Target, a two-component system response regulator from Rhodocyclales: MSQTKTLTTERGTPLRLLVVVPEQEGESAVERHLARTAAPGCEVIGRAFTETQALHRYFQCVPDVVILDCAVVPEEPARLVGLLKRMAPGSCIIALVGAADSVAACAARALGADAVGLLDDLSGLLDKLAAADTV

Starting nanobody, numbered sequentially along the chain: QVQLVESGGGLVQPGGRLRLSCAASGFTDGDLLMQWYRQSPGTERELVAAILSVSGSTDYGDSVKGRFTISRDNAKTTVYLEMNSLKPEDTATYYCSAFEGAEQYWGRGTQVTVSS

Computed backbone of the complex, before any changes:
């Protein structure tokens, strides 16, 4: 396990996250992972279960990072990355995939995701983005 | 130049229905997110419904779910809001909105008044 700094912005506030995951009752695996590994450095300020909901809620809450589980649209994995980048070019997107060499991973990179990885890597991906922000 | 023109607003009794239309022109992007918002005096605009043209996927505000339906025509240039089982609390100015790239465009709005 890496020695990670608190995932706060340079302004001293937690990263504000929008989580886009398949619909389910209760907390998603992504939310549970964030609570275990990245709190108090981040705050989930919104959830979305469809592409349309994700786009709407992005502009409602204006998150620092979108955490996208590509299983949300298994038929067109990572399409939301392209939609968000076209509609909000300054958006910051972490795409979560089932495997590093998957079709979804390739698509997410090609469509401009700022980071792509597995759920278990999420805290490391957030650290990477926070470190890039300080430069 | 992008233009959004709403029509179909009016006065209706509780329990009634209306159909709003939003004609969109001047868009060059084939993947449009089109939305209906509403605003009553003294409140912030709230989402009523949205439709993503590439997939037909929709989203609705909680207060209208099950009563309102957003749809689009075959050319995807006109978006409709079918409003059923109208209540006095649905009284508002209804706005059509759409994104082209990072720019969000708004219509001038159409008034819906639900009153007995």
């Amino acid at each position: 396990m890496s020695q990670t700094k608190t995932l706060t912005t340079e302004r001293g506030t937690p990263l504000r996250l929008l989580v886009v995951v398949p619909e389910q009752e209760g907390e998603s695996a992504v939310e549970r992972h964030l609570a275990r590994t990245a709190a108090p450095g981040c705050e989930v300020i919104g959830r979305a279960f469809t592409e349309t909901q994700a786009l709407h809620r992005y502009f409602q809450c204006v998150p620092d990072v979108v955490i996208l589980d590509c299983a949300v649209v298994p038929e067109e994995p990572a399409r939301l990355v392209g939609l968000l980048k076209r509609m909000a070019p300054g958006s910051c997107i972490i795409a979560l995939v089932g495997a590093a060499d998957s079709v979804a991973a390739c698509a997410a990179r090609a469509l401009g995701a700022d980071a792509v990885g597995l759920l278990d890597d999420l805290s490391g991906l957030l650290d990477k983005l926070a470190a890039a922000d300080t430069v | 130049q992008v233009q959004l023109v709403e029509s179909g607003g009016g006065l209706v009794q509780p329990g009634g229905r209306l159909r709003l239309s939003c004609a969109a022109s001047g868009f060059t992007d084939g993947d449009l997110l089109m939305q209906w918002y509403r605003q009553s005096p003294g409140t912030e605009r709230e989402l009523v419904a949205a439709i993503l043209s590439v997939s037909g996927s929709t989203d609705y505000g909680d207060s209208v779910k099950g009563r309102f339906t957003i749809s689009r025509d075959n050319a995807k240039t006109t978006v409709y809001l079918e409003m059923n089982s109208l209540k006095p609390e649905d009284t508002a100015t209804y706005y059509c909105s759409a994104f082209e790239g990072a720019e969000q465009y708004w219509g001038r709005g159409t008034q819906v008044t639900v009153s007995s």

All structures and binding effects described here are computed predictions rather than measurements.

## Variant 1: positions 33 and 55

What does L33→M + S55→L, in the nanobody's CDR1 and CDR2 loops, do?

Result: The pair is predicted to impair binding severely and is dropped. Originally, binder L33 rests against target M87, while S55 only grazes target E51 and R79. Both replacements are hydrophobic, but the variant cannot be placed reliably on the target, so contacts do not reveal which edit is responsible.

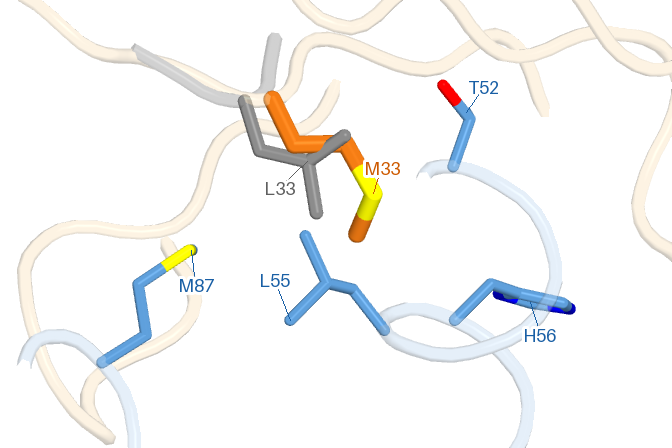
L33→M with target T52, L55, H56 and M87; close-ups show the old side chain in gray, the new in orange and target residues in blue. In every panel, a dashed line is a polar contact in that particular model; the text goes by what most predictions agree on, which may be fewer bonds.

## Variant 2: all three loops

How does the starting design respond to L32→I + S55→F + F99→I + G101→R?

Result: These edits are predicted to improve binding, and the variant becomes the working design. Binder F55 packs against target E51 and R79, plausibly because a broad ring can cover the carbon stretches of these charged side chains. In CDR3, I99 keeps phenylalanine's contacts with target F59 and M87, while binder I32 and R101 touch the target only lightly.

Elsewhere, binder A102 gains a backbone hydrogen bond with target M87. Binder D31 shifts its packing from target R86 to M87, binder L33 trades target M87 for H56, and binder L52 loses target E51. No single edit can take the credit.

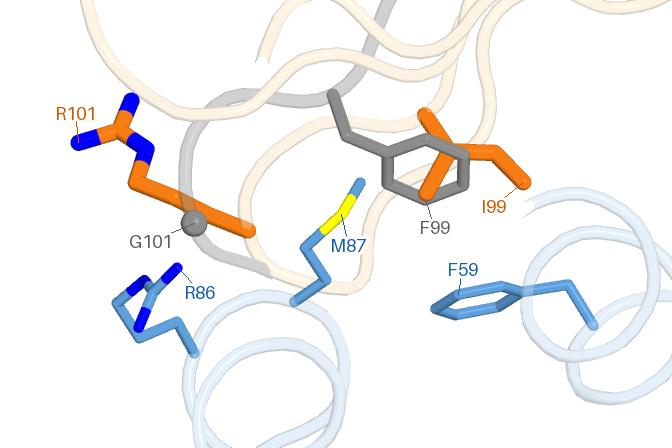
F99→I + G101→R with target F59, R86 and M87.

## Variant 3: polar residues in CDR2

What follows from F55→Q + D59→S?

Result: Predicted binding is greatly impaired, so the working design stays. The edits remove the ring lying against target E51 and R79, along with an aspartate that contacts target T52 and hydrogen-bonds to target Q53 and H56. Serine may be too short to replace those bonds, but no dependable complex emerges to separate the two effects.

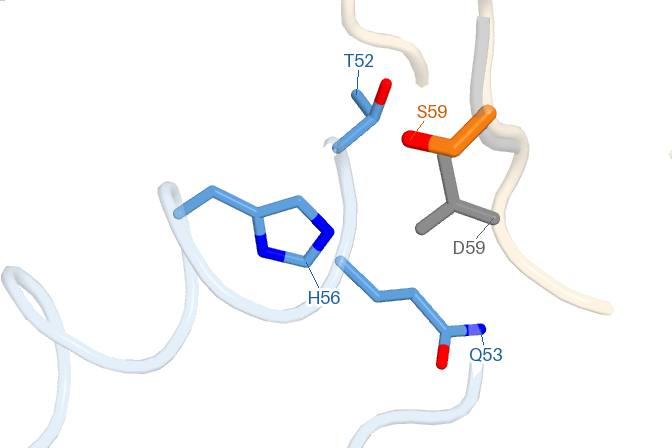
D59→S, laid onto the earlier design's pose, with target T52, Q53 and H56.

## Variant 4: tyrosine and glycine

What if L33→Y + F55→G adds a ring to CDR1 and takes one from CDR2?

Result: The exchange is predicted to impair binding sharply and is not kept. In the working design, L33 sits against target L55 and H56. Tyrosine may crowd that spot, and glycine has no side chain to offer target E51 and R79. Both explanations are inferences, since the variant's placement is uncertain.

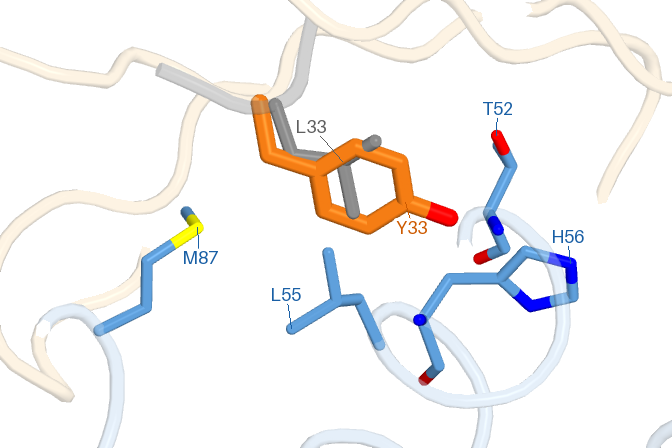
L33→Y, overlaid on the earlier design's pose, with target T52, L55, H56 and M87.

## Variant 5: arginine and serine

How do the same positions take L33→R + F55→S?

Result: Modelled binding is again far weaker, and the working design stands. No reliable pose is found. Arginine would bring a long, charged side chain beside hydrophobic target L55, while serine restores a residue that scarcely reached the target. Every edit of binder L33 has come with one at 55, so leucine's own importance remains unresolved.

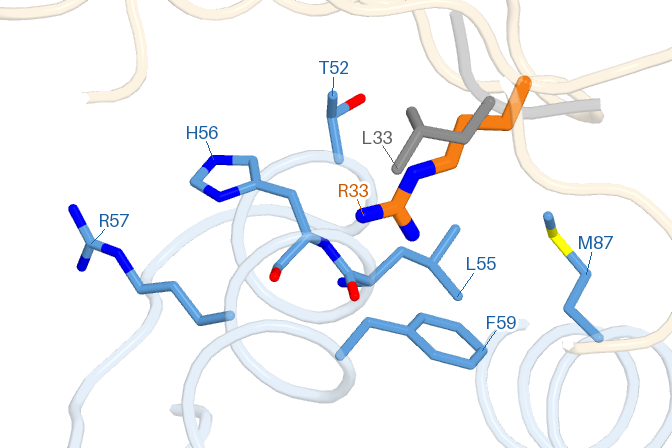
L33→R, placed on the earlier design's pose, with target T52, L55, H56, R57, F59 and M87.

## Variant 6: position 32

Does trimming one carbon with I32→V in CDR1 matter?

Result: Predicted binding is essentially unchanged, and the working design keeps I32. Both side chains merely brush target M87, so the extra carbon probably adds little to the interface.

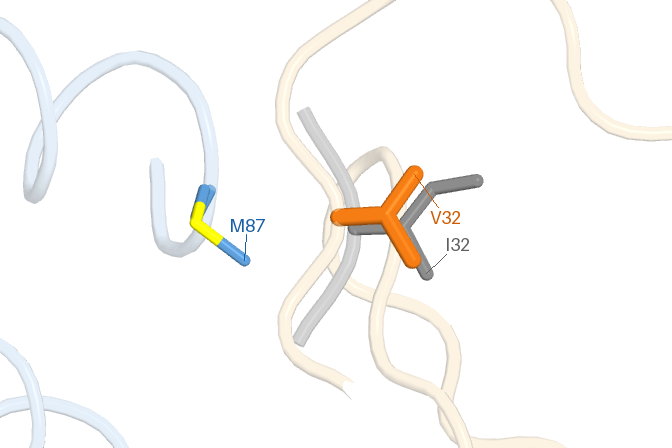
I32→V with target M87.

## Variant 7: CDR1 and CDR3

What is the effect of D31→M + I99→L + R101→L + A102→Y?

Result: Together they are predicted to impair binding heavily, and none is retained. Binder D31 had packed against target L83 and M87 and formed a salt bridge with target R86, which neutral methionine cannot reproduce. Tyrosine also adds bulk where the backbone of binder A102 bonds to target M87. Either could matter, as could the two leucines, but there is no trustworthy pose to inspect.

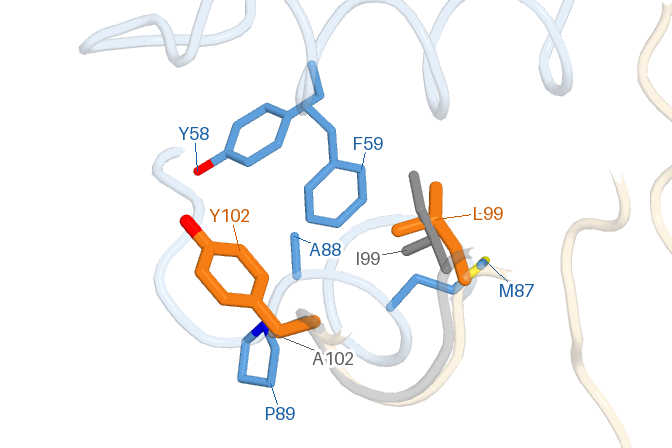
A102→Y + I99→L with target Y58, F59, M87, A88 and P89.

## Variant 8: position 58

What happens when T58→S removes a methyl group in CDR2?

Result: The edit leaves computed binding about the same, so T58 stays. Either residue makes only glancing contact with target T52. Neighboring binder S57 gains a hydrogen bond to that threonine, a reminder that an added bond need not yield a better design.

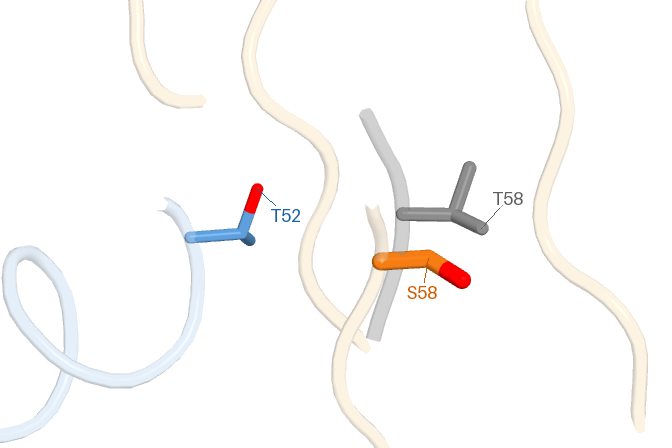
T58→S with target T52.

## Variant 9: CDR2 and CDR3

How does V54→P + T58→A + R101→I + A102→I fare?

Result: A large loss of binding is predicted, and the set is discarded. Binder V54, T58 and R101 had only skimmed the target, whereas A102 made a backbone bond to target M87. Proline may constrain CDR2, and branched isoleucine may hinder CDR3's close approach. With no well-defined complex, the cause stays open.

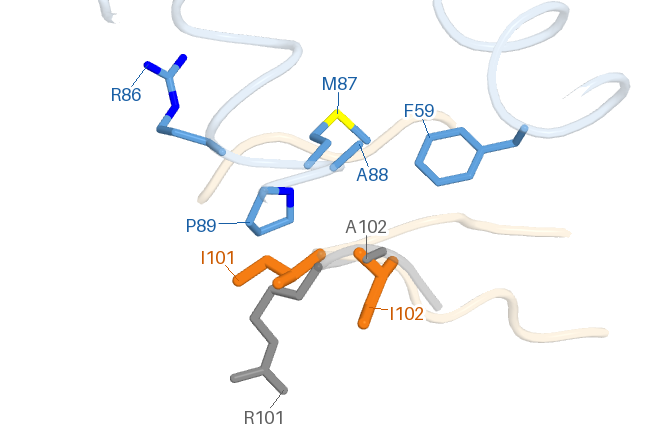
A102→I + R101→I with target F59, R86, M87, A88 and P89.

## Variant 10: position 52

What does moving a side-chain branch with L52→I in CDR2 do?

Result: This lone edit is predicted to improve binding greatly and joins the working design. Leucine contacted target L55 and L83; isoleucine keeps both and adds target E51 and T52. Binder S57 also gains packing against target E51 and a hydrogen bond to target R79. Because the two isomers match in size, the likely explanation is shape: branching nearer the backbone seems to fit this helical surface more closely.

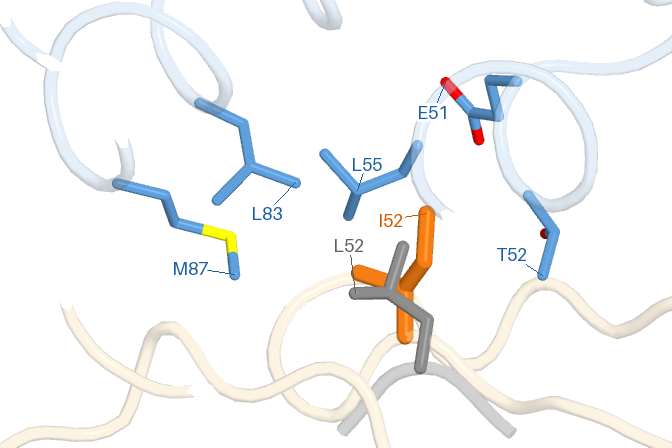
L52→I with target E51, T52, L55, L83 and M87.

## Variant 11: two tryptophans

What comes of enlarging two interface residues with F55→W + I99→W?

Result: The pair is predicted to impair binding markedly and is set aside. Binder W55 meets target E51, R79 and L83, just as F55 does in the working design, and W99 still meets target F59. Binder D31 gains packing against target R86, but binder S57 loses its hydrogen bond and packing with target E51. The larger rings find no new partners and may disturb a neighbor's fit.

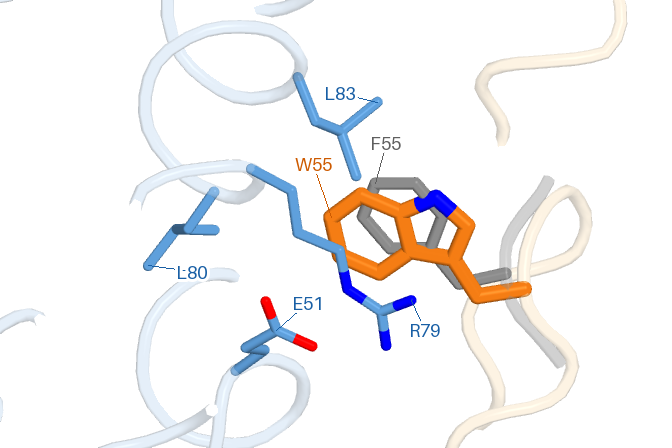
F55→W with target E51, R79, L80 and L83.

## Variant 12: two acidic residues

Does neutralizing charges in CDR1 and CDR3 with D29→S + E103→T make a difference?

Result: Predicted binding improves, and both edits enter the working design. Neither position holds a steady target contact just before or after the change, although D29 formed a salt bridge with target R86 in the starting design. Binder D31 moves its packing from target M87 to R86, but the contacts do not clearly explain the gain.

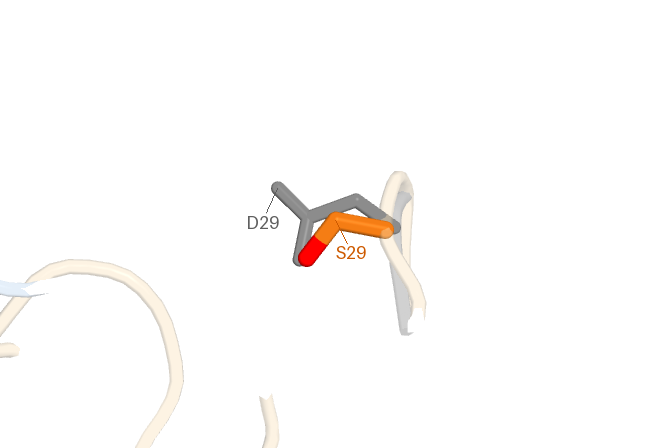
D29→S, with no target residue near enough to be drawn.

## Variant 13: CDR2 and position 102

Where does I51→Y + F55→M + T58→N + A102→T lead?

Result: The combination is predicted to impair binding severely, leaving the working design as it is. In that design, I51 grazes target T52, the T58 backbone hydrogen-bonds to the same residue, and A102 lies against target F59. Added bulk at these sites, or loss of the binder's F55 ring, could upset the fit, but the modelled complex is too uncertain to say.

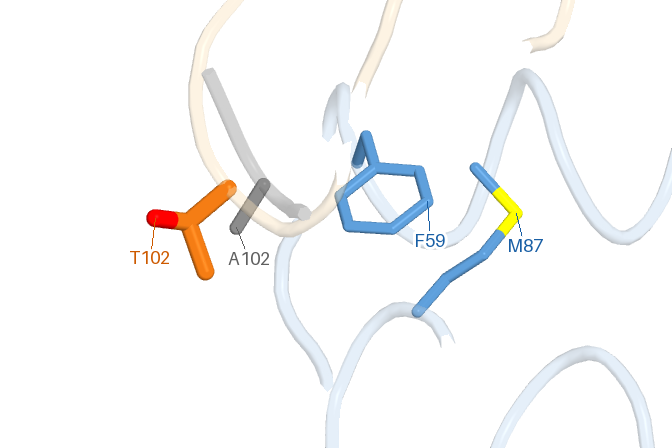
A102→T, laid onto the earlier design's pose, with target F59 and M87.

## Variant 14: position 31

What about neutralizing another CDR1 aspartate with D31→S?

Result: On its own, this edit is predicted to impair binding strongly, so D31 stays. Aspartate packs against target L83 and R86 and pairs with the arginine's positive charge, whereas serine holds no steady contact.

The effects spread: binder Q35 loses its hydrogen bond to target H56, and binder V54 and F55 lose packing with target L83 and E51, respectively. New contacts from binder L33 to target M87 and binder D59 to target H56 do not compensate. The salt bridge probably helps position the wider interface.

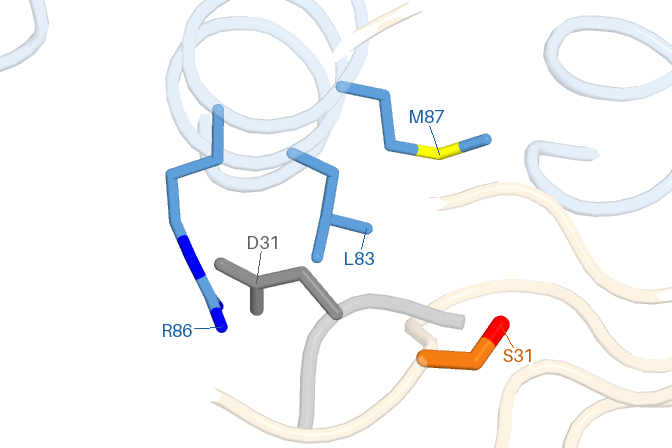
D31→S with target L83, R86 and M87.

## Variant 15: four contact positions

How does the working design handle D31→G + I52→F + T58→V + I99→F?

Result: Binding is expected to be far weaker, and the edits are not adopted. The variant has no convincing placement. Glycine removes the charge partner of target R86, and a ring at binder position 52 may spoil isoleucine's fit against target L55 and L83. The earlier single edits make these plausible causes, though neither is isolated here.

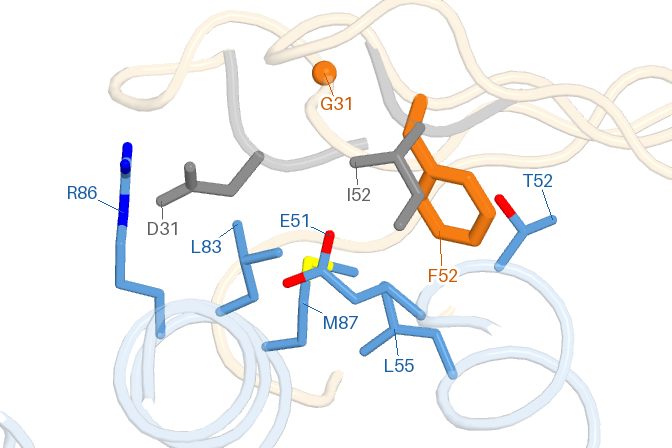
I52→F + D31→G with target E51, T52, L55, L83, R86 and M87.

## The resulting design

The best design overall: QVQLVESGGGLVQPGGRLRLSCAASGFTSGDILMQWYRQSPGTERELVAAIISVFGSTDYGDSVKGRFTISRDNAKTTVYLEMNSLKPEDTATYYCSAIERATQYWGRGTQVTVSS

It carries D29→S + L32→I + L52→I + S55→F + F99→I + G101→R + E103→T. Its interface is modelled with confidence, and it is predicted to bind far better than the starting nanobody.

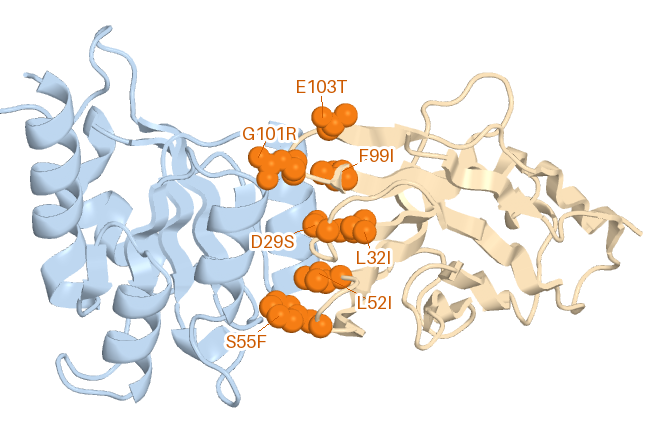
The whole final complex, with the target in pale blue, the binder in pale orange and side chains that differ from the start as orange spheres.

## What this target wants

The predictions favor aspartate at binder position 31, pairing with target R86, and isoleucine at 52, fitting against target E51, T52, L55 and L83. Single edits support both choices.

Combined edits suggest, less firmly, phenylalanine at binder position 55 over target E51, R79 and L83, and leucine at 33 against target L55 and H56. In CDR3, they point to isoleucine at 99 against target F59 and M87, with a small alanine at 102 beside target F59.

Around these, the best model places binder Q35 and framework L47 against target H56, and binder D59 against target T52 and Q53. Binder S57 hydrogen-bonds to target E51 and R79, and the CDR2 backbone bonds to target T52.

The predictions argue against removing the charge at binder position 31 or placing tryptophans at both 55 and 99, and every variant that replaces F55 or enlarges A102 fares poorly. Small trims at 32 and 58 change little. Overall, they favor close shape matching and a well-placed charge over added bulk.